# Fitting an antibody to the surface of DrrA

The surface this binder covers is made of helical stretches and their neighbouring loops, mixing hydrophobic side chains with histidines, charged groups and exposed backbone. It belongs to the Streptococcus daunorubicin resistance ATP-binding protein DrrA, and the sequence here may be just one domain.

Target: MKTLSFELLPGQSHLVSHYEGLPDMTIDRQGNSLNIEFDSSCYQSADIIKQTLSDFEIRDLKMMDTDIEDIIRRFYRKEL

Starting antibody Fv: VH: DVQLQESGPGLVKPSQSLSLTCSVTGYSNAYYLTINWIRQFPGNKLEWMGYIGFIDKTDYNPSLKNRVSITRDTSKNQFFLKLNSVTAEDTARYYCTRLRAGILYWGQGTLVTVSA VL: DIVMTQSQKFMSTSVGDRVSITCKASQNVDEHLAWYQQKPGQSPKLLIYSASSRFTGVPDRFTGSGSGTDFTLTINNMKSEDLADYFCQQDESTPLTFGAGTKLELK

In silico complex, binder last:
Amino acid sequence: MKTLSFELLPGQSHLVSHYEGLPDMTIDRQGNSLNIEFDSSCYQSADIIKQTLSDFEIRDLKMMDTDIEDIIRRFYRKEL
Amino acid sequence: DVQLQESGPGLVKPSQSLSLTCSVTGYSNAYYLTINWIRQFPGNKLEWMGYIGFIDKTDYNPSLKNRVSITRDTSKNQFFLKLNSVTAEDTARYYCTRLRAGILYWGQGTLVTVSA
Amino acid sequence: DIVMTQSQKFMSTSVGDRVSITCKASQNVDEHLAWYQQKPGQSPKLLIYSASSRFTGVPDRFTGSGSGTDFTLTINNMKSEDLADYFCQQDESTPLTFGAGTKLELK
Repeated sequence: MKTLSFELLPGQSHLVSHYEGLPDMTIDRQGNSLNIEFDSSCYQSADIIKQTLSDFEIRDLKMMDTDIEDIIRRFYRKEL
Repeated sequence: DVQLQESGPGLVKPSQSLSLTCSVTGYSNAYYLTINWIRQFPGNKLEWMGYIGFIDKTDYNPSLKNRVSITRDTSKNQFFLKLNSVTAEDTARYYCTRLRAGILYWGQGTLVTVSA
Repeated sequence: DIVMTQSQKFMSTSVGDRVSITCKASQNVDEHLAWYQQKPGQSPKLLIYSASSRFTGVPDRFTGSGSGTDFTLTINNMKSEDLADYFCQQDESTPLTFGAGTKLELK
């Protein structure tokens, strides 16, 4: 699992419905913050980035590996 | 610049299906475009019909009662509208549009007349 | 569905006039409102997006104002090429909806 976080320029449409309900993908929009969590075995991050750049004006983006974070969190729990 | 051009038969008989093509030029890969179909009736009323976007995600106007389908062939930079079981009330100018940041960018439109 | 109402279907005007076209949404759309111009035989052309932002190449005599439910397109120093149909459109939610249009005519 990976997460792409986009910072959108202000004043853009709130419509994200064209991303909702896709398999192995979760979308969350909070104001100008758009977060897309996806299974990297099903989606290429480059495709998601290109699609989002086609649909919105973007200020910035970041990518995180969700599985690595979960592994690290689980490891710390066992160490305690 | 992205250019959109609608094409298809100008005349369709009642009870048949209306099929239109939107051809995209001025862009190397239409795969990432979000395309809407909008029609304009005699008397200028505009109606949003639906869109196709990321990974063939579609959404349709409920007013069309599941008669509409929107598809694409990205290897040809083409988008398609199909409207089933047409009547004279489906006579309109049909537009494909690109949606970006809440803005619609319109094609030239094609007139479809439904008549016996 | 969000209903967009343009109460005046026709407006008579003269070159050089200031013209105001109104649009009312049936519920709050914030600033998610666009204005389009359409001339006979042409597709709609974007004038204003986000209620008040002028699209590239649009003359500064076109201004948009309002938020929430009440919106206005103002044309200062009306020119003959501004004779057209004008539509508002909301992009707050699907289905996307349009006003019925306002036609500017010469007196």

All structures and effects on binding come from computational prediction, not measurement. HC and LC mark residues of the binder's heavy and light chains, and unmarked residues belong to the target. Numbering runs sequentially along each chain rather than following an antibody scheme. Each mutant is built on the best design so far and compared with it.

## Mutant 1

Problem: In the model, does changing HC isoleucine 55 to proline and LC phenylalanine 55 to tyrosine tighten or loosen the complex?

Solution: It loosens the modelled complex, so the starting design stays. HC Ile55 rests against target Tyr43, whereas proline meets Leu22, and neighbouring HC Phe54 loses Leu22 and Ile48. LC position 55 makes no lasting contact either way. Proline may distort CDR-H2, though its effect is not isolated.

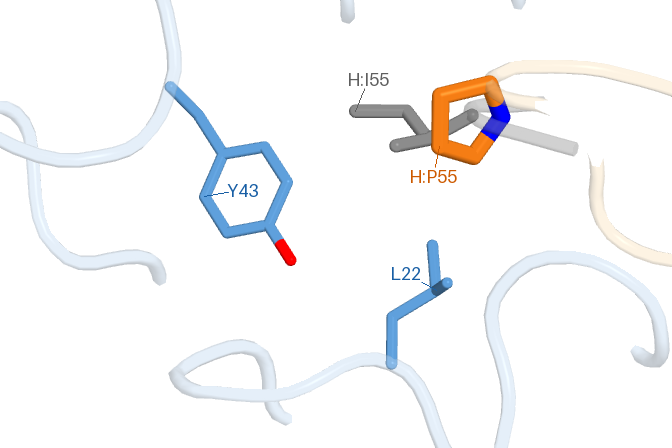
HC isoleucine 55 to proline, with the old side chain gray, the new one orange, and target Leu22 and Tyr43 blue. Throughout, dashed lines are the polar contacts of just the one model drawn; the description keeps to bonds found in a majority of the models.

## Mutant 2

Problem: What is your verdict on HC tyrosine 31 to leucine with HC phenylalanine 54 to valine: tighter, looser or the same?

Solution: Far looser, by prediction, and both are dropped. HC Tyr31 only grazes target Gln51, but HC Phe54 nestles among Tyr19, Leu22, Met25, Asp47, Ile48 and Gln51. Valine may be too small for that pocket, although the mutant cannot be placed reliably enough to tell.

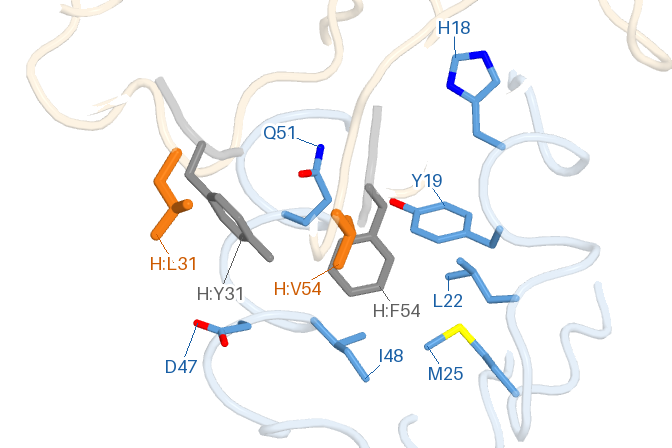
HC phenylalanine 54 to valine and tyrosine 31 to leucine, with target Tyr19, Leu22, Met25 and Gln51.

## Mutant 3

Problem: Is changing HC asparagine 29 to aspartate and HC glycine 102 to serine bad news for binding?

Solution: No, good news: predicted binding rises, and both changes are kept. In CDR-H3, glycine hardly reaches target Ser13, while serine hydrogen-bonds to its backbone and side chain. HC position 29 has no steady contact before or after, and HC Tyr51 loses its bond to the Ser17 backbone. The new hydroxyl is a plausible but unproven source of the gain.

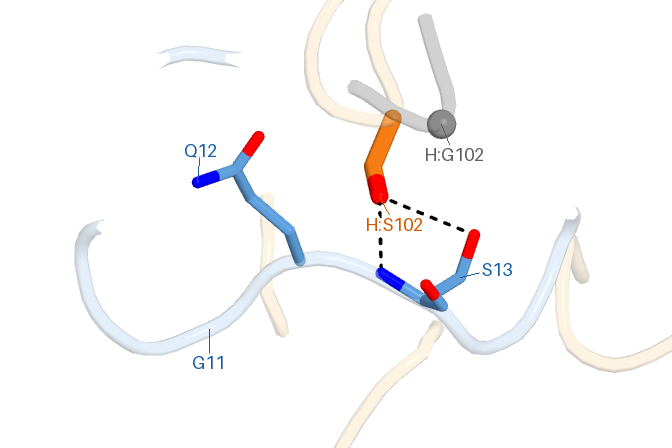
HC glycine 102 to serine, with target Gly11, Gln12 and Ser13.

## Mutant 4

Problem: Does HC serine 102 to proline improve the fit at the interface?

Solution: No, predicted binding worsens, and serine stays. The hydrogen bonds to target Ser13 disappear. Nearby, HC Arg100 loses its bonds to the backbone of Ser54 and Phe56, and HC Ala101 trades Gln12 for Phe56. Proline has no hydroxyl, and its rigid ring probably reshapes the loop.

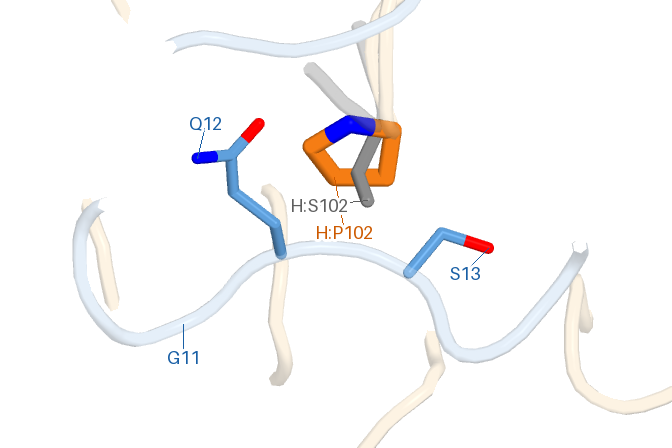
HC serine 102 to proline, with target Gly11, Gln12 and Ser13.

## Mutant 5

Problem: Would you expect HC tyrosine 32 to leucine with HC phenylalanine 54 to tyrosine to destabilise the complex?

Solution: Yes, the complex is predicted to be much less stable, and neither change is kept. In CDR-H1, leucine retains target Lys50 and the backbone hydrogen bonds, but gives up Asp47 and the packing against Gln51. HC Tyr54 keeps most of phenylalanine's contacts, losing Tyr43. Burying its hydroxyl could be costly, but this pair cannot assign the blame.

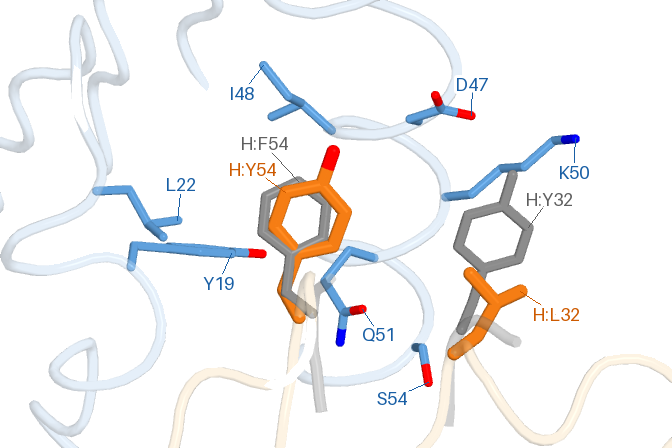
HC phenylalanine 54 to tyrosine and tyrosine 32 to leucine, with target Tyr19, Leu22, Asp47, Lys50 and Gln51.

## Mutant 6

Problem: Does HC phenylalanine 54 to serine reduce how well the binder holds on?

Solution: Yes, the predicted hold is reduced, so phenylalanine remains. Serine hydrogen-bonds to target Gln51 but leaves Tyr19, Leu22, Tyr43 and Asp47 untouched. New polar bonds apparently cannot repay the loss of a large, well-packed ring.

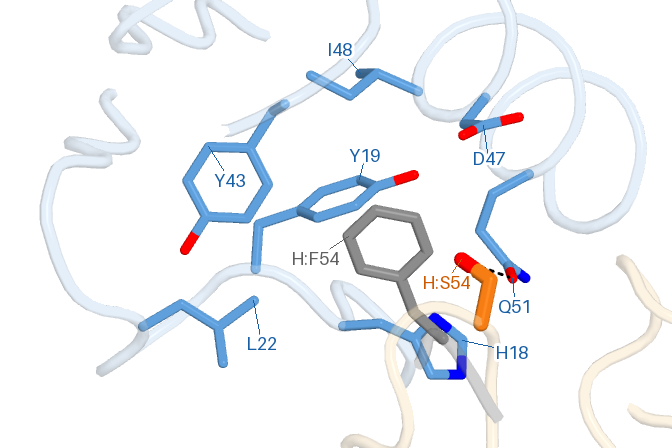
HC phenylalanine 54 to serine, with target Tyr19, Leu22, Tyr43, Asp47 and Gln51.

## Mutant 7

Problem: Does changing HC tyrosine 32 to lysine and LC threonine 94 to glutamine tighten or loosen the modelled complex?

Solution: It loosens the modelled complex greatly, and both are discarded. HC Lys32 keeps only a bond from its backbone to target Gln51. LC Gln94 gains a hydrogen bond to Ser17, and HC Ser102 settles against Ser13. Lost packing and a positive charge near Lys50 may outweigh those gains, though the changes are not separated.

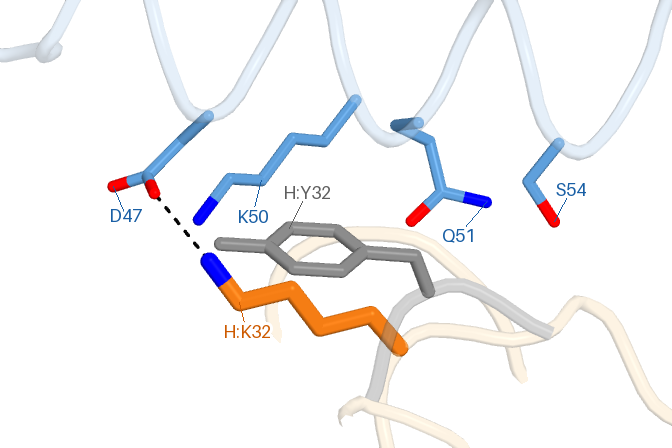
HC tyrosine 32 to lysine, with target Asp47, Lys50, Gln51 and Ser54.

## Mutant 8

Problem: Tighter, looser or the same: what follows from HC alanine 101 to isoleucine with LC serine 50 to histidine?

Solution: Looser, in the prediction, so neither is retained. Isoleucine preserves the backbone pairing with target Asp55 and adds contact with Glu57, while LC Glu92 reaches His14. In CDR-L2, histidine still touches Gly11 but lacks serine's hydrogen bond to its backbone. That loss, or crowding by either larger residue, may be responsible.

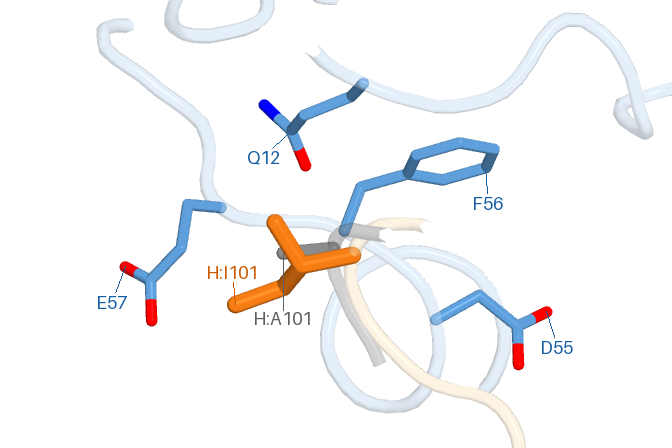
HC alanine 101 to isoleucine, with target Gln12, Asp55, Phe56 and Glu57.

## Mutant 9

Problem: Is HC tyrosine 51 to alanine bad news for binding?

Solution: No, the news is neutral: predicted binding is about the same, and tyrosine stays. Its ring lies against target His18, whereas alanine makes no steady contact. This CDR-H2 contact therefore seems to contribute little.

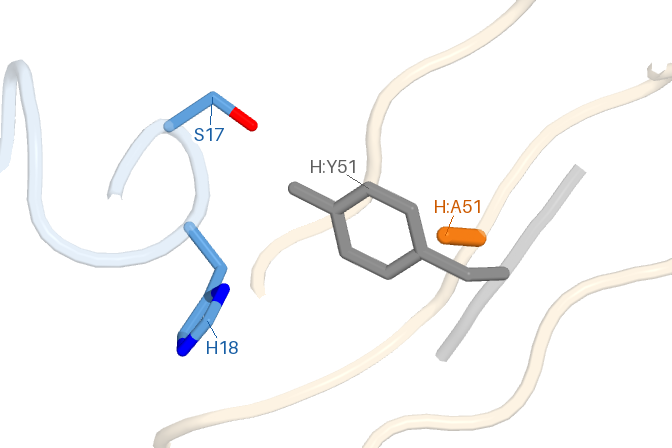
HC tyrosine 51 to alanine, with target Ser17 and His18.

## Mutant 10

Problem: Does changing HC leucine 33 to phenylalanine and HC threonine 34 to isoleucine improve complementarity?

Solution: Yes, predicted binding improves, and both are carried forward. HC position 33 remains at the fringe. Isoleucine replaces threonine's hydrogen bond to target Asp55 with packing against His18 and Asp55. HC Leu99 also gains His18, HC Ser102 bonds to the Gly11 backbone, HC Phe54 exchanges Tyr43 and Asp47 for Met25, and HC Ala101 leaves Gln12. The pair may help by giving His18 snugger nonpolar surroundings.

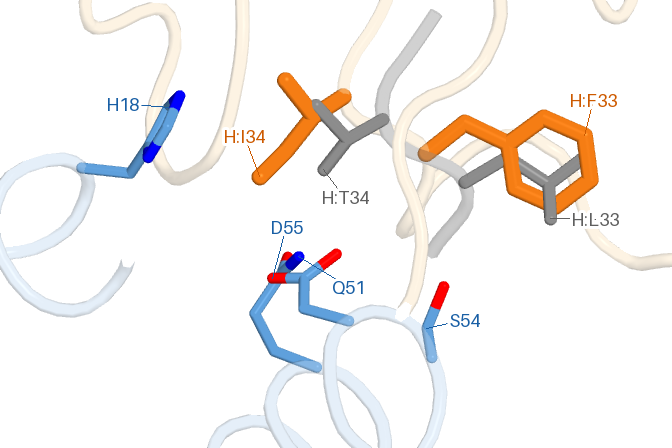
HC threonine 34 to isoleucine and leucine 33 to phenylalanine, with target His18, Gln51, Ser54 and Asp55.

## Mutant 11

Problem: Would you expect HC tyrosine 32 to leucine, on its own, to destabilise the complex?

Solution: No, the complex is predicted to be stabilised, making this the best design so far. Leucine gives up target Asp47 but lies along Lys50, Gln51 and Ser54. HC Asp29 now forms a salt bridge with Lys50, perhaps because the smaller side chain leaves room. This casts suspicion on HC Tyr54 in mutant 5, although HC positions 33 and 34 have also changed since then.

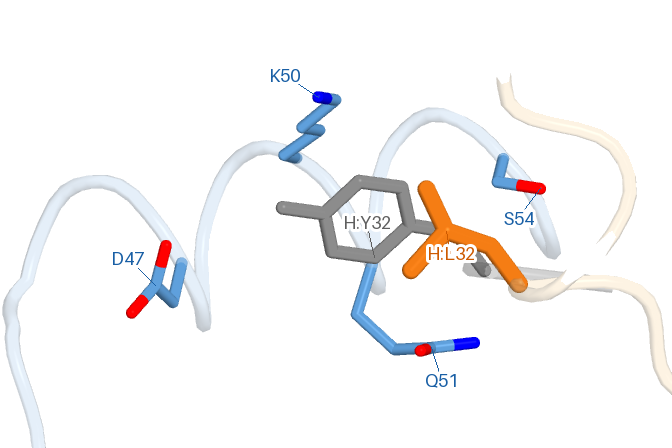
HC tyrosine 32 to leucine, with target Asp47, Lys50, Gln51 and Ser54.

## Mutant 12

Problem: Does changing LC histidine 32 to leucine and LC aspartate 91 to leucine reduce the binder's hold?

Solution: Yes, the modelled hold weakens, and both are rejected. The original residues, in CDR-L1 and CDR-L3, hydrogen-bond to target His14, while the leucines merely touch it. HC Ala101 gains a backbone bond to His14 and contact with Gln12, but HC Leu99 loses His18. His14 seems to prefer polar light-chain partners.

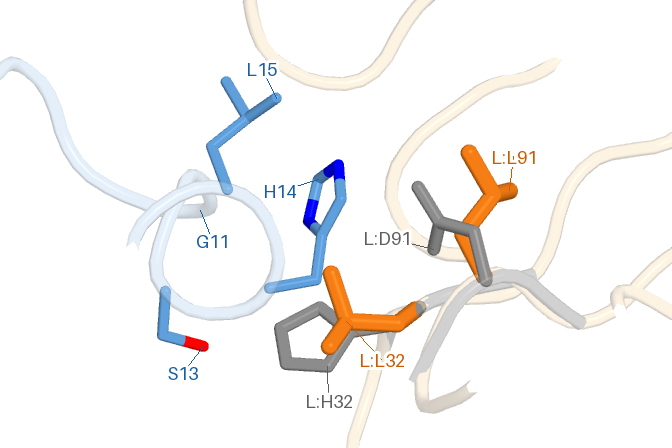
LC histidine 32 to leucine and aspartate 91 to leucine, with target Gly11, Ser13, His14 and Leu15.

## Mutant 13

Problem: In the model, does HC tyrosine 31 to phenylalanine with HC arginine 100 to lysine tighten or loosen the complex?

Solution: Neither; modelled binding is about the same, and the pair is not adopted. HC position 31 loses only a glancing contact with target Lys50. HC Lys100 keeps the bond to the Leu53 backbone and still lies against Ser54 and Glu57. It loses the Glu57 salt bridge and the bonds to the Ser54 and Phe56 backbone, while HC Ala101 shifts from Glu57 to Gln12. The contacts do not explain why this costs so little.

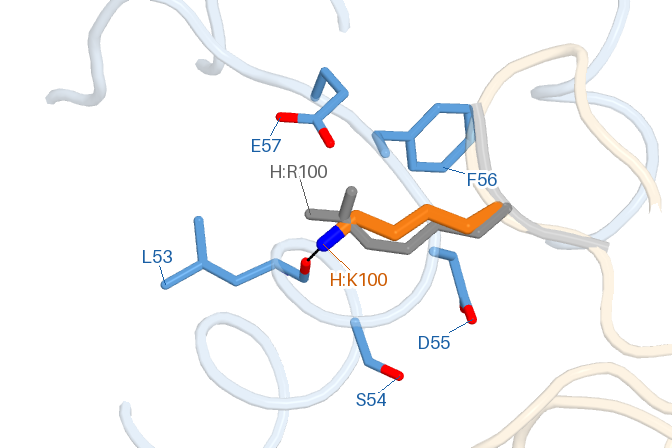
HC arginine 100 to lysine, with target Leu53, Ser54, Asp55, Phe56 and Glu57.

## Mutant 14

Problem: What is your verdict on HC tyrosine 51 to lysine with HC arginine 100 to lysine: tighter, looser or the same?

Solution: Looser, as computed, so both are dropped. HC Lys100 behaves as before. HC Lys51 hydrogen-bonds to target His18 instead of resting on it, HC Lys57 and HC Leu99 lose His18, and HC Phe54 loses Met25. Given mutants 9 and 13, the likelier problem is adding lysine beside His18 rather than removing tyrosine.

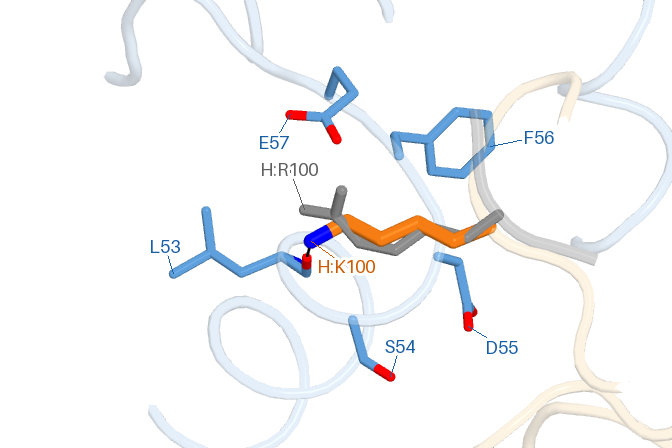
HC arginine 100 to lysine, with the target stretch from Leu53 to Glu57.

## Mutant 15

Problem: Is HC phenylalanine 54 to isoleucine with HC serine 102 to arginine bad news for binding?

Solution: Yes, predicted binding suffers badly, and neither is kept. No trustworthy arrangement of the complex emerges, so the new contacts are unknown. Branched isoleucine may fit poorly where the flat ring meets target Tyr19, Leu22 and Met25, or arginine may be too bulky where serine bonds to Gly11.

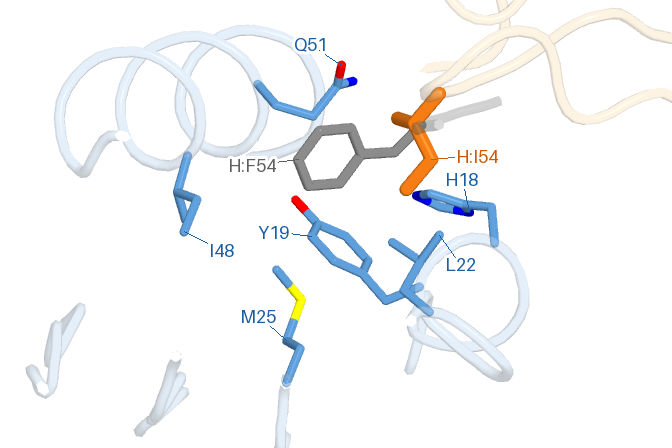
HC phenylalanine 54 to isoleucine, with target Tyr19, Leu22, Met25, Ile48 and Gln51.

## Mutant 16

Problem: Does HC tyrosine 31 to aspartate with LC histidine 32 to phenylalanine improve complementarity?

Solution: No, predicted binding worsens, and the pair is set aside. Phenylalanine spreads over target Gln12, Ser13 and His14, but its ring cannot replace histidine's hydrogen bond. LC Asp91 also loses its backbone bond to His14. HC Asp31 finds no steady partner, and HC Asp29 loses its packing against Lys50. Either site could account for the decline.

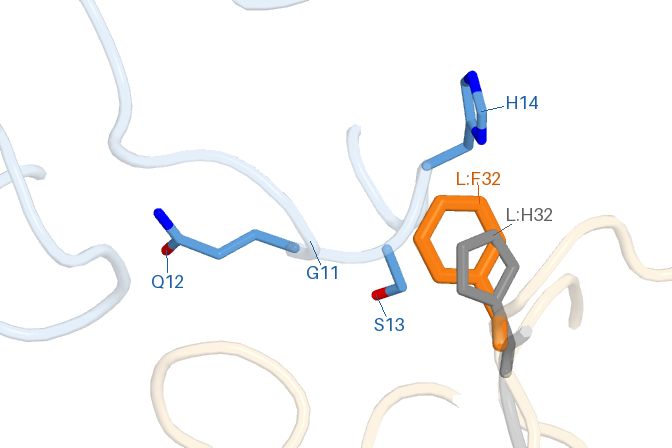
LC histidine 32 to phenylalanine, with target Gly11, Gln12, Ser13 and His14.

## What this target wants from a binder

The best design overall is mutant 11: VH: DVQLQESGPGLVKPSQSLSLTCSVTGYSDAYLFIINWIRQFPGNKLEWMGYIGFIDKTDYNPSLKNRVSITRDTSKNQFFLKLNSVTAEDTARYYCTRLRASILYWGQGTLVTVSA VL: DIVMTQSQKFMSTSVGDRVSITCKASQNVDEHLAWYQQKPGQSPKLLIYSASSRFTGVPDRFTGSGSGTDFTLTINNMKSEDLADYFCQQDESTPLTFGAGTKLELK

It carries HC Asp29, HC Leu32, HC Phe33, HC Ile34 and HC Ser102. Its interface is confidently modelled, and it is predicted to bind far better than the starting design.

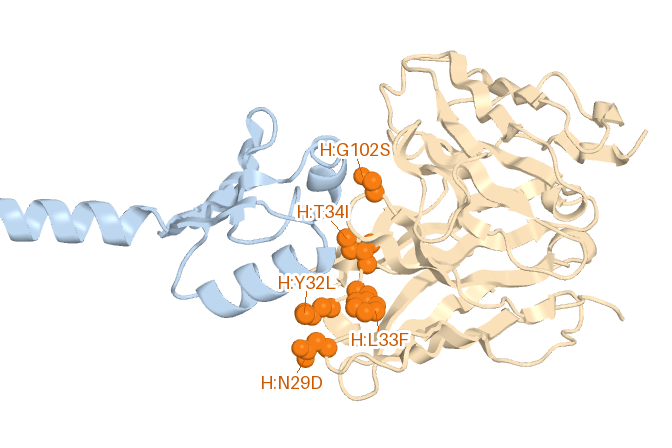
The whole final complex, with the target pale blue, the binder pale orange and the side chains that differ from the start as orange spheres.

The predictions favour phenylalanine at HC 54, filling the pocket of target Tyr19, Leu22, Met25, Ile48 and Gln51. Every mutant replacing it fares worse, though only serine is tested alone. In CDR-H1 they favour leucine at HC 32 along the target helix, with aspartate at HC 29 facing Lys50. Isoleucine at HC 34, tested together with phenylalanine at HC 33, supplies packing against His18 and Asp55.

Around this core, the predictions favour polar partners: serine at HC 102 for the backbone near Gly11, and LC His32 and LC Asp91 for His14. HC Arg98, HC Arg100 and HC Ala101 line the stretch from Leu53 to Glu57, although lysine appears tolerable at HC 100, as does alanine at HC 51.

They disfavour proline at HC 102 and a small polar residue at HC 54. Less certainly, because the evidence comes from paired changes, they also disfavour proline at HC 55, lysine at HC 32 or HC 51, extra bulk beside the Gly11 loop, and hydrophobic replacements for the partners of His14.